# Tuning a minibinder against a Dabb family protein

The target is a Dabb family protein from a Saprospiraceae bacterium: MNRRLFNSLGFTSLLAPMTGFNISLESKDPKQMKDIFIHHVFVWLKNPESESDLSQLIEGLQGLTKIKSIKSYHLGVPAATKRDVIDATYAVSWLTIFANSADEQAYQIDQIHLDFIKNYKHLWSKIVVYDSIDHE

The starting design is an 80-residue minibinder: QQQAANANRFEIEVDDDDDDDNYALIMYFMYQKRRLQRQLAAAEEEEDEDNKEESKIEIKMLKKMLKKMEKIIEELMQQQ

Folding the sequences together gives this model.
Amino acid sequence: MNRRLFNSLGFTSLLAPMTGFNISLESKDPKQMKDIFIHHVFVWLKNPESESDLSQLIEGLQGLTKIKSIKSYHLGVPAATKRDVIDATYAVSWLTIFANSADEQAYQIDQIHLDFIKNYKHLWSKIVVYDSIDHE
Amino acid sequence: QQQAANANRFEIEVDDDDDDDNYALIMYFMYQKRRLQRQLAAAEEEEDEDNKEESKIEIKMLKKMLKKMEKIIEELMQQQ
Repeated sequence: MNRRLFNSLGFTSLLAPMTGFNISLESKDPKQMKDIFIHHVFVWLKNPESESDLSQLIEGLQGLTKIKSIKSYHLGVPAATKRDVIDATYAVSWLTIFANSADEQAYQIDQIHLDFIKNYKHLWSKIVVYDSIDHE
Repeated sequence: QQQAANANRFEIEVDDDDDDDNYALIMYFMYQKRRLQRQLAAAEEEEDEDNKEESKIEIKMLKKMLKKMEKIIEELMQQQ
């Protein structure tokens, strides 16, 4: 009974939905993010080999997602890529996206952000920040 | 010193001492304070009769944020 339903759904469902001519042509190119302010932070740990310190830093950064002015975010670690131009020496990559500069500044002074710094600043040895806006 | 060449890049290195940690954070929030001051100055210069209400709201918001930024810096300096 379940196997007959599984086979039927898996095969037929893939053909129906995406024949919209306009959508297919527009979706060829990647979507551009526009009218945003990007605040991108790279963090180095005092103890880079400490899995406990890394876990604590990640937990603290996840707490920042409660800040209402954040439009979207990405919390990452170095990818397993190796080339001379790749700096994979950081512990975490904290990418936040805001609607504008004022929303990012509201994030900076948010009590959640201040508490994060107070509680977790003992973990890091270096921070590098890149702020960017639309090229136009 | 990270002004014109790296206006949108900021780097902080921290020694193991707590005092050194606060110094780097003080410099970081001083940088953020200067950003707010420039935005406030621009908002005050663009104020005119046609946009006075919207400008007044923006200026009030920026002044409130600037005061909080100043308090953050003061508290960090007191911890040293």

The site has two main parts. A target strand, S125 to D131, pairs with binder residues 8 to 14 through backbone hydrogen bonds. Beside it, a largely helical stretch of the target, S101 to K121, meets the binder's two helices.

All structures and effects here are computed by a predictive model, with no assay behind them. Each trial is compared with the reference, the best design so far.

## Trial 1: R9F

Q: What happens when R9F puts an aromatic ring on the binder's pairing strand?

A: The ranking is about the same, so R9 stays. Both side chains lie against target V128 and Y130. The hydrogen bond to Y130 disappears, as does a salt bridge from binder R35 to target D131, suggesting that neither is essential here.

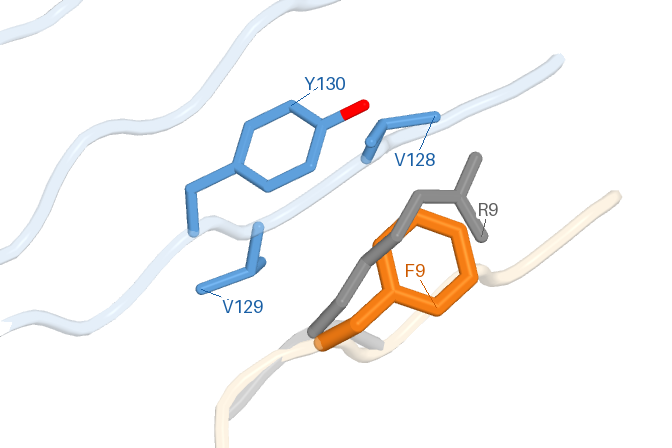
R9F beside target V128, V129 and Y130, with the old side chain gray, the new one orange and target residues blue. Only one of the repeated predictions is pictured each time, with dashes for its possible hydrogen bonds; some don't hold up in repeat predictions, and the text doesn't count them.

## Trial 2: N22D

Q: Does N22D, a new negative charge on the binder's first helix, matter?

A: The predicted effect is neutral, and the mutation is not kept. N22 has no stable contact with the target, whereas D22 forms a salt bridge with target K121. Competition from water may leave that pair worth little.

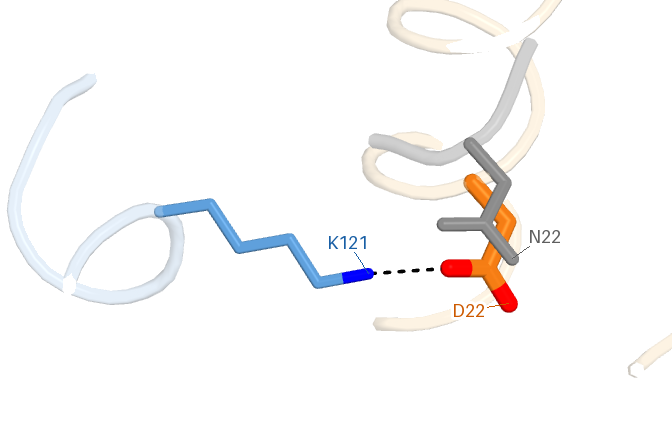
N22D with target K121.

## Trial 3: D21N

Q: How does D21N, which removes the charge one position earlier, fare?

A: It ranks about level with the reference, which stands. D21 only grazes target K121, and N21 has no lasting partner. Binder D19 gains a salt bridge to target K46 and a backbone hydrogen bond to target K121, without evident benefit.

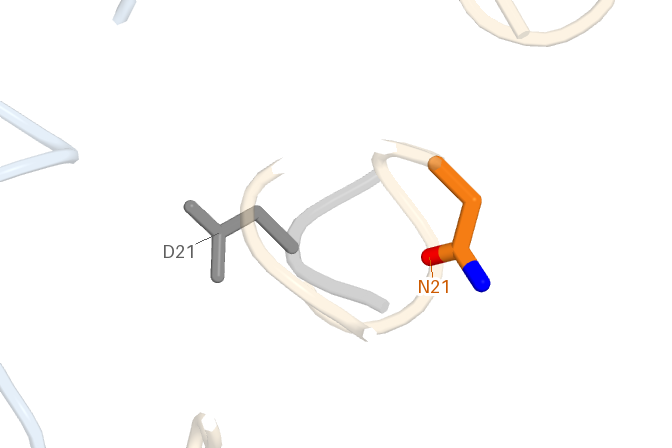
D21N, with the old binder laid onto the new pose and no target residue close enough to draw.

## Trial 4: V14F

Q: What does V14F do at the end of the pairing strand?

A: It is expected to enhance affinity, and F14 enters the reference. Like valine, phenylalanine touches target S125 and pairs with its backbone, but it also reaches target W124 and I127. The larger ring probably buries more nonpolar surface. Elsewhere, binder R35 gains a hydrogen bond to target Q105, while binder N8 loses its packing against target D131.

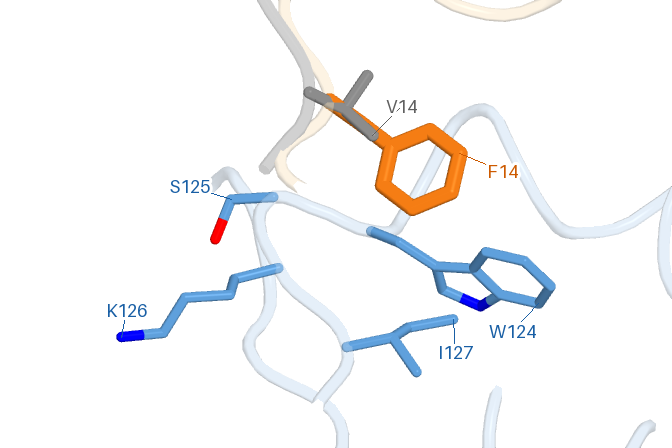
V14F among target W124, S125, K126 and I127.

## Trial 5: Y28F/K68I

Q: What if Y28F/K68I removes a polar group from each binder helix?

A: The pair ranks lower and is dropped. F28 still rests against target Q108 but lacks the hydroxyl that bonded to it, while I68 touches target I109 as lysine did. Binder R35 also loses its bond to target Q105. The missing hydrogen bonds are a plausible cause, though neither mutation is tested alone.

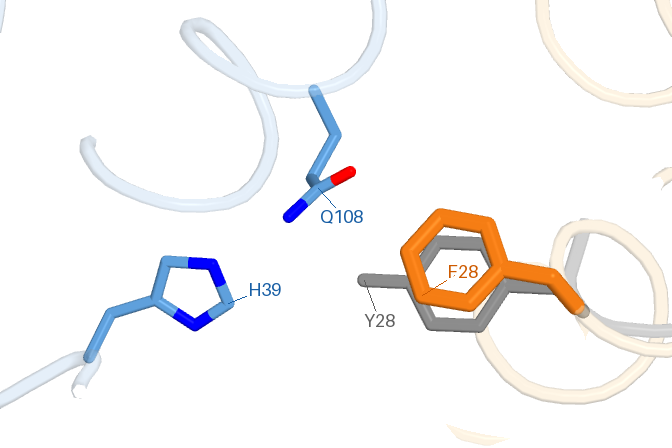
Y28F near target H39 and Q108.

## Trial 6: I12M/D15S

Q: How does the binder respond to I12M/D15S, in its pairing strand and the following loop?

A: The predicted effect is positive, and both mutations carry forward. M12 keeps the backbone pairing with target I127 and adds packing against it, perhaps because methionine is longer and more flexible than isoleucine. S15 makes the same backbone hydrogen bond to target K46 as D15. Either change could contribute.

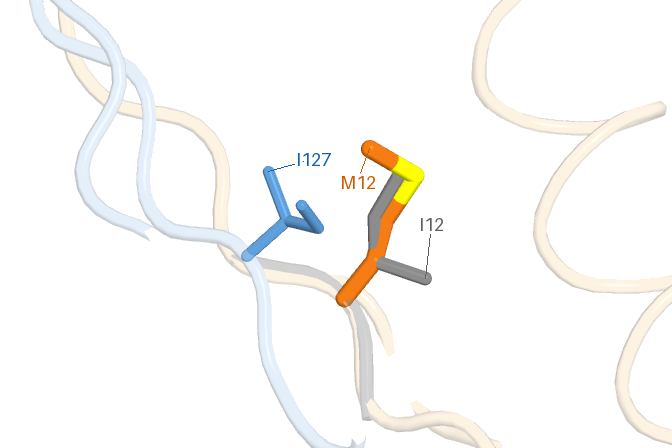
I12M next to target I127.

## Trial 7: R9H/K68R

Q: What comes of R9H/K68R, which takes an arginine from the strand and adds one to the second helix?

A: This combination is expected to reduce affinity, so the reference holds. H9 touches target Y130 but loses the hydrogen bond to it and the contact with target V128. R68 stays against target I109 and adds hydrogen bonds to that residue's backbone and to target Q111. Binder R35 leaves target F37. The losses appear to outweigh the new bonds.

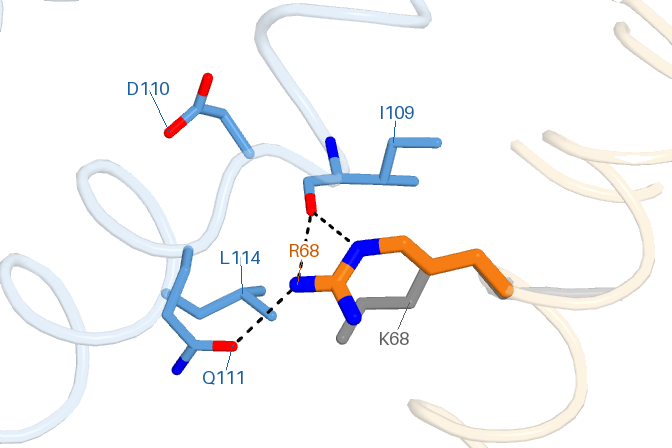
K68R with target I109, D110, Q111 and L114.

## Trial 8: M12V/M69F

Q: Where does M12V/M69F, replacing methionines in the strand and second helix, place the design?

A: It ranks lower, and both methionines stay. V12 preserves the contacts with target I127, and F69 extends from target I109 to Q105 and Q108. Other contacts appear too, including bonds from binder Y31 and R35 to target D131. However, binder Q32 and R35 lose their hydrogen bonds to target Q105. The ring may disturb that network, though valine could share the blame.

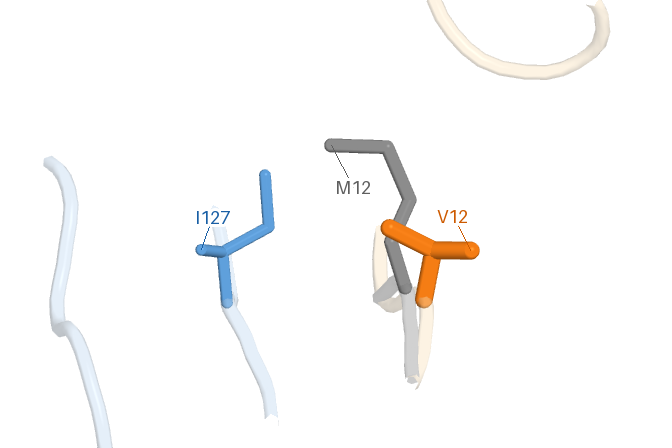
M12V beside target I127.

## Trial 9: F10L/R35Y

Q: What follows from F10L/R35Y, in the strand and first helix?

A: The predicted effect is strongly negative, and neither mutation is kept. In the reference, F10 pairs with the backbone of target V129, while R35 touches target F37, hydrogen-bonds to target S101 and Q105, and forms a salt bridge with target E104. The mutant cannot be placed reliably, so its contacts are unknown. Losing arginine's network is a reasonable explanation, but F10L may matter too.

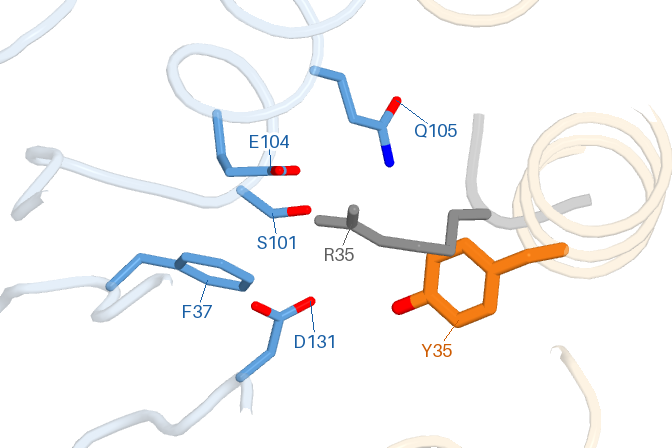
R35Y with target F37, S101, E104, Q105 and D131.

## Trial 10: F14N/L25D

Q: What if F14N/L25D makes two nonpolar positions, in the strand and first helix, polar?

A: Affinity is expected to fall, and the reference is retained. N14 hydrogen-bonds to the backbone of target K121 and W124 but gives up target I127. D25 trades leucine's contact with target I117 for a salt bridge to K121. Bonds from binder S15 to target K46 and binder Q32 to target Q105 also vanish. Polar contacts seem a poor substitute for nonpolar packing here.

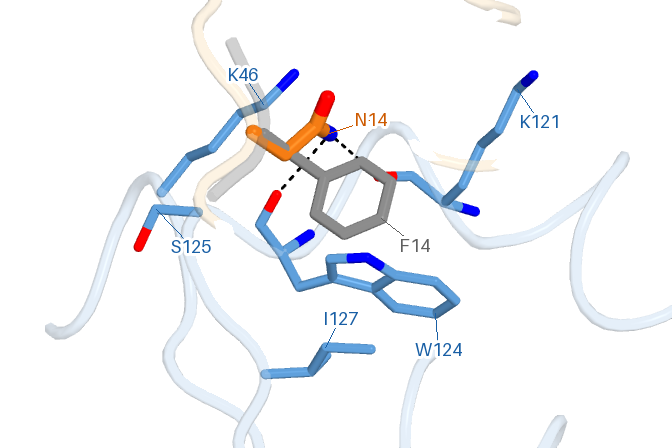
F14N among target K46, K121, W124, S125 and I127.

## Trial 11: N8G/K68R

Q: How does N8G/K68R fare, pairing the second-helix arginine with a glycine just before the strand?

A: It ranks higher and becomes the reference. G8 keeps asparagine's backbone bond to target D131, possibly with less strain. R68 again adds hydrogen bonds to target Q111 and the backbone of target I109. K68R is not isolated, but its presence here points to R9H as the likelier liability in trial 7.

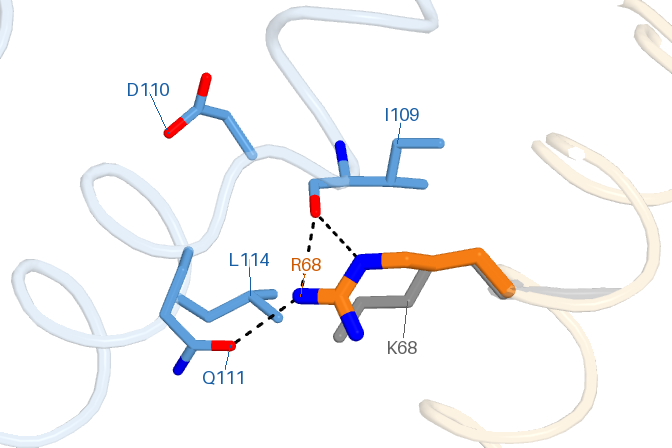
K68R alongside target I109, D110, Q111 and L114.

## Trial 12: M65D

Q: What is the effect of M65D on the second helix?

A: The prediction is negative, so M65 remains. Methionine spans target Q105, A106 and I109, whereas aspartate reaches only I109. Binder F14 also loses target I127, and binder R35 loses target F37. A short, charged side chain probably suits this partly nonpolar patch poorly.

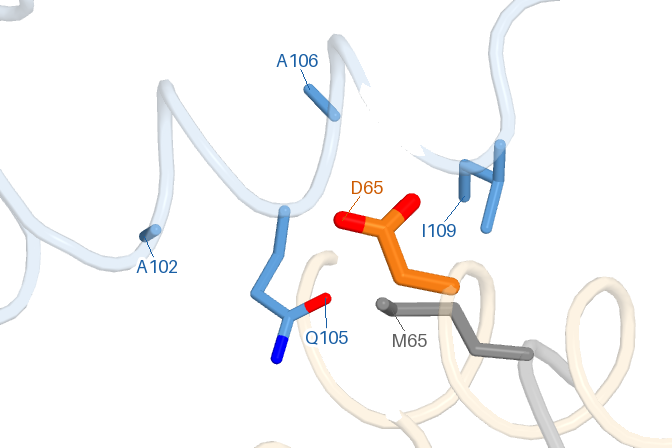
M65D facing target A102, Q105, A106 and I109.

## Trial 13: E11K

Q: What happens when E11K reverses a charge in the middle of the strand?

A: The design ranks far lower and is discarded. K11 still lies against target K126 and V128, but glutamate's salt bridge with K126 gives way to two neighboring positive charges. Repulsion in place of attraction is the likely cause. Binder R9 and R35 also lose contact with target V128 and F37, respectively.

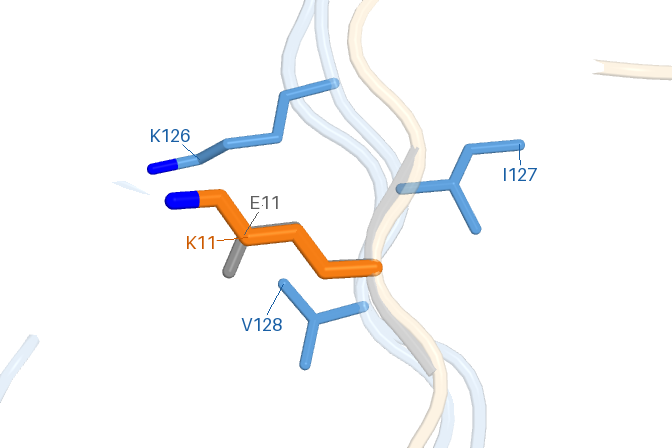
E11K with target K126, I127 and V128.

## Trial 14: R9Q

Q: How does R9Q, a shorter and uncharged side chain on the strand, compare?

A: It is expected to reduce affinity, and R9 stays. Q9 touches target Y130 without hydrogen-bonding to it and no longer reaches target V128. Histidine shows the same pattern, while the tolerated phenylalanine covers both residues. Size and reach may therefore count for more than the hydrogen bond.

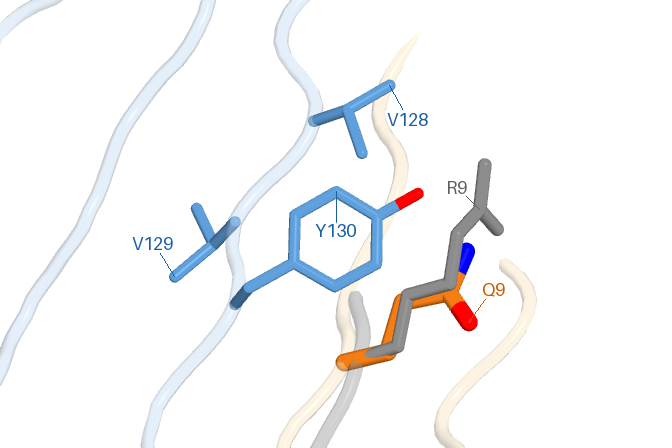
R9Q beside target V128, V129 and Y130.

## Trial 15: A7P/Q37K

Q: Does A7P/Q37K, in the binder's opening loop and first helix, shift the ranking?

A: There is no appreciable change, and the pair is left behind. P7 loses alanine's faint contact with target D131, and binder position 37 has no steady partner before or after. Both seem peripheral to the interface.

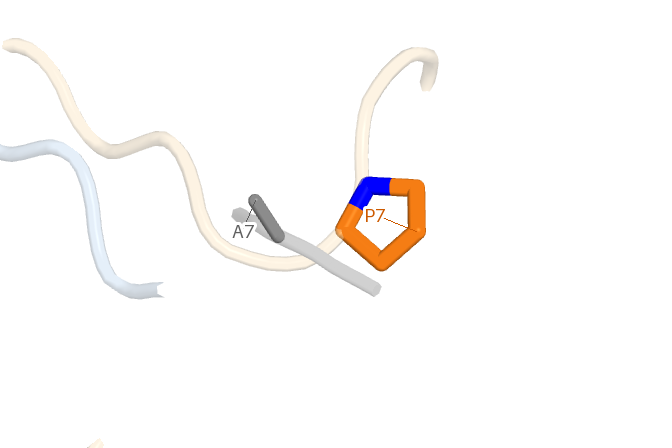
A7P, with the old binder overlaid on the new pose and no target residue near enough to show.

## Trial 16: G8R/E11V

Q: What does G8R/E11V do to the strand and the loop leading into it?

A: Its predicted effect is negative, leaving the reference unchanged. R8 loses the backbone bond to target D131 and only brushes target V129 to D131. V11 keeps target V128 but loses both packing and the salt bridge with target K126. Binder R35 slips off target F37. Either mutation could loosen the strand pairing.

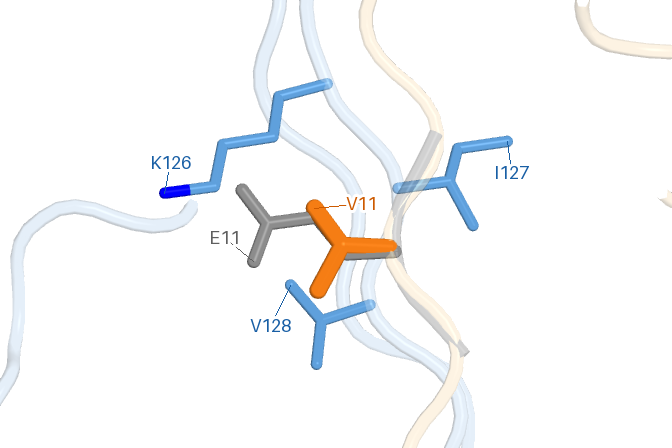
E11V near target K126, I127 and V128.

## Trial 17: F14A

Q: What if F14A trims the strand's last side chain to a methyl group?

A: A large drop in affinity is predicted, so F14 stays. Alanine retains the contacts with target W124 and S125 but misses target I127. Binder M12 loses its packing there too, and binder S15 and D16 lose their bonds to target K46. The ring appears to support its neighbors as well as make its own contacts.

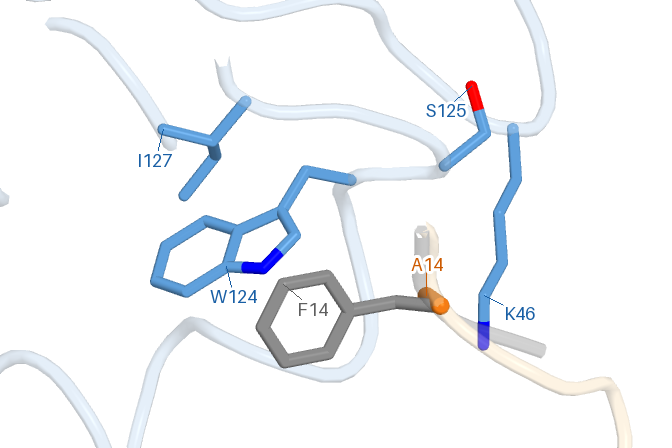
F14A among target K46, W124, S125 and I127.

## Trial 18: Q39I

Q: How does Q39I, a branched nonpolar residue on the binder's first helix, fare?

A: It ranks higher and joins the reference. Glutamine's hydrogen bond to target S101 gives way to packing against target S101 and Q105. That fit apparently outweighs the lost bond, along with those lost from binder R35 to S101 and, through the backbone, between binder Q32 and Q105.

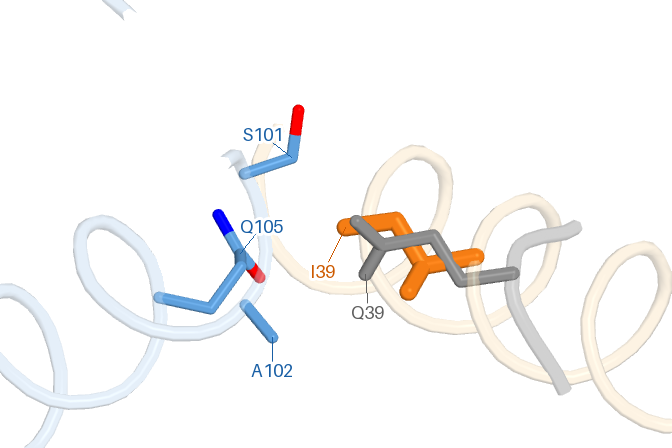
Q39I with target S101, A102 and Q105.

## The resulting design

The best design carries N8G/I12M/V14F/D15S/Q39I/K68R. It ranks far higher than the start, and its interface is predicted with confidence.

Its sequence is: QQQAANAGRFEMEFSDDDDDDNYALIMYFMYQKRRLQRILAAAEEEEDEDNKEESKIEIKMLKKMLKRMEKIIEELMQQQ

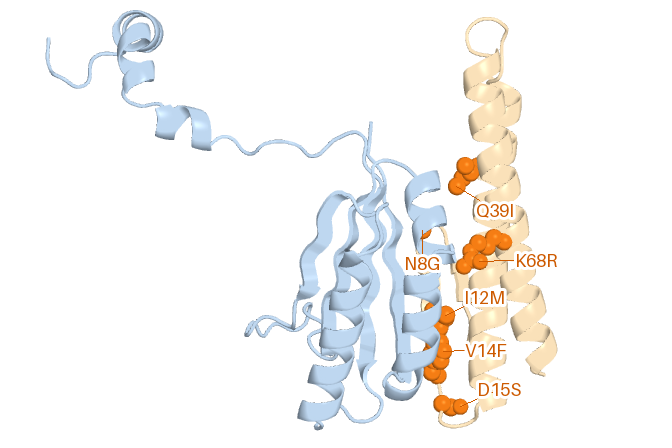
The whole final complex, with the target pale blue, the binder pale orange and side chains that differ from the start as orange spheres.

## What this target wants

The predictions favor a binder strand paired with target S125 to D131. The clearest preferences are a negative charge at binder position 11, opposite target K126, and a large aromatic residue at 14, beside target W124. Position 9 does best with arginine or phenylalanine. The packing explanations remain tentative, since the final model lacks the contacts from binder R9 to target V128 and binder F14 to target I127.

On the binder's helices, the predictions favor nonpolar side chains at 39 and 65, near target Q105. Evidence from paired mutations is less direct, but supports G8, M12 and S15 along the strand, L25 and M69 for packing, and Y28, R35 and R68 for polar bonds.

The changes to avoid are a positive charge at 11, a small side chain at 14, glutamine at 9 and aspartate at 65. Extra contacts alone are no guarantee: the salt bridges added at the edge of the site bring no predicted gain.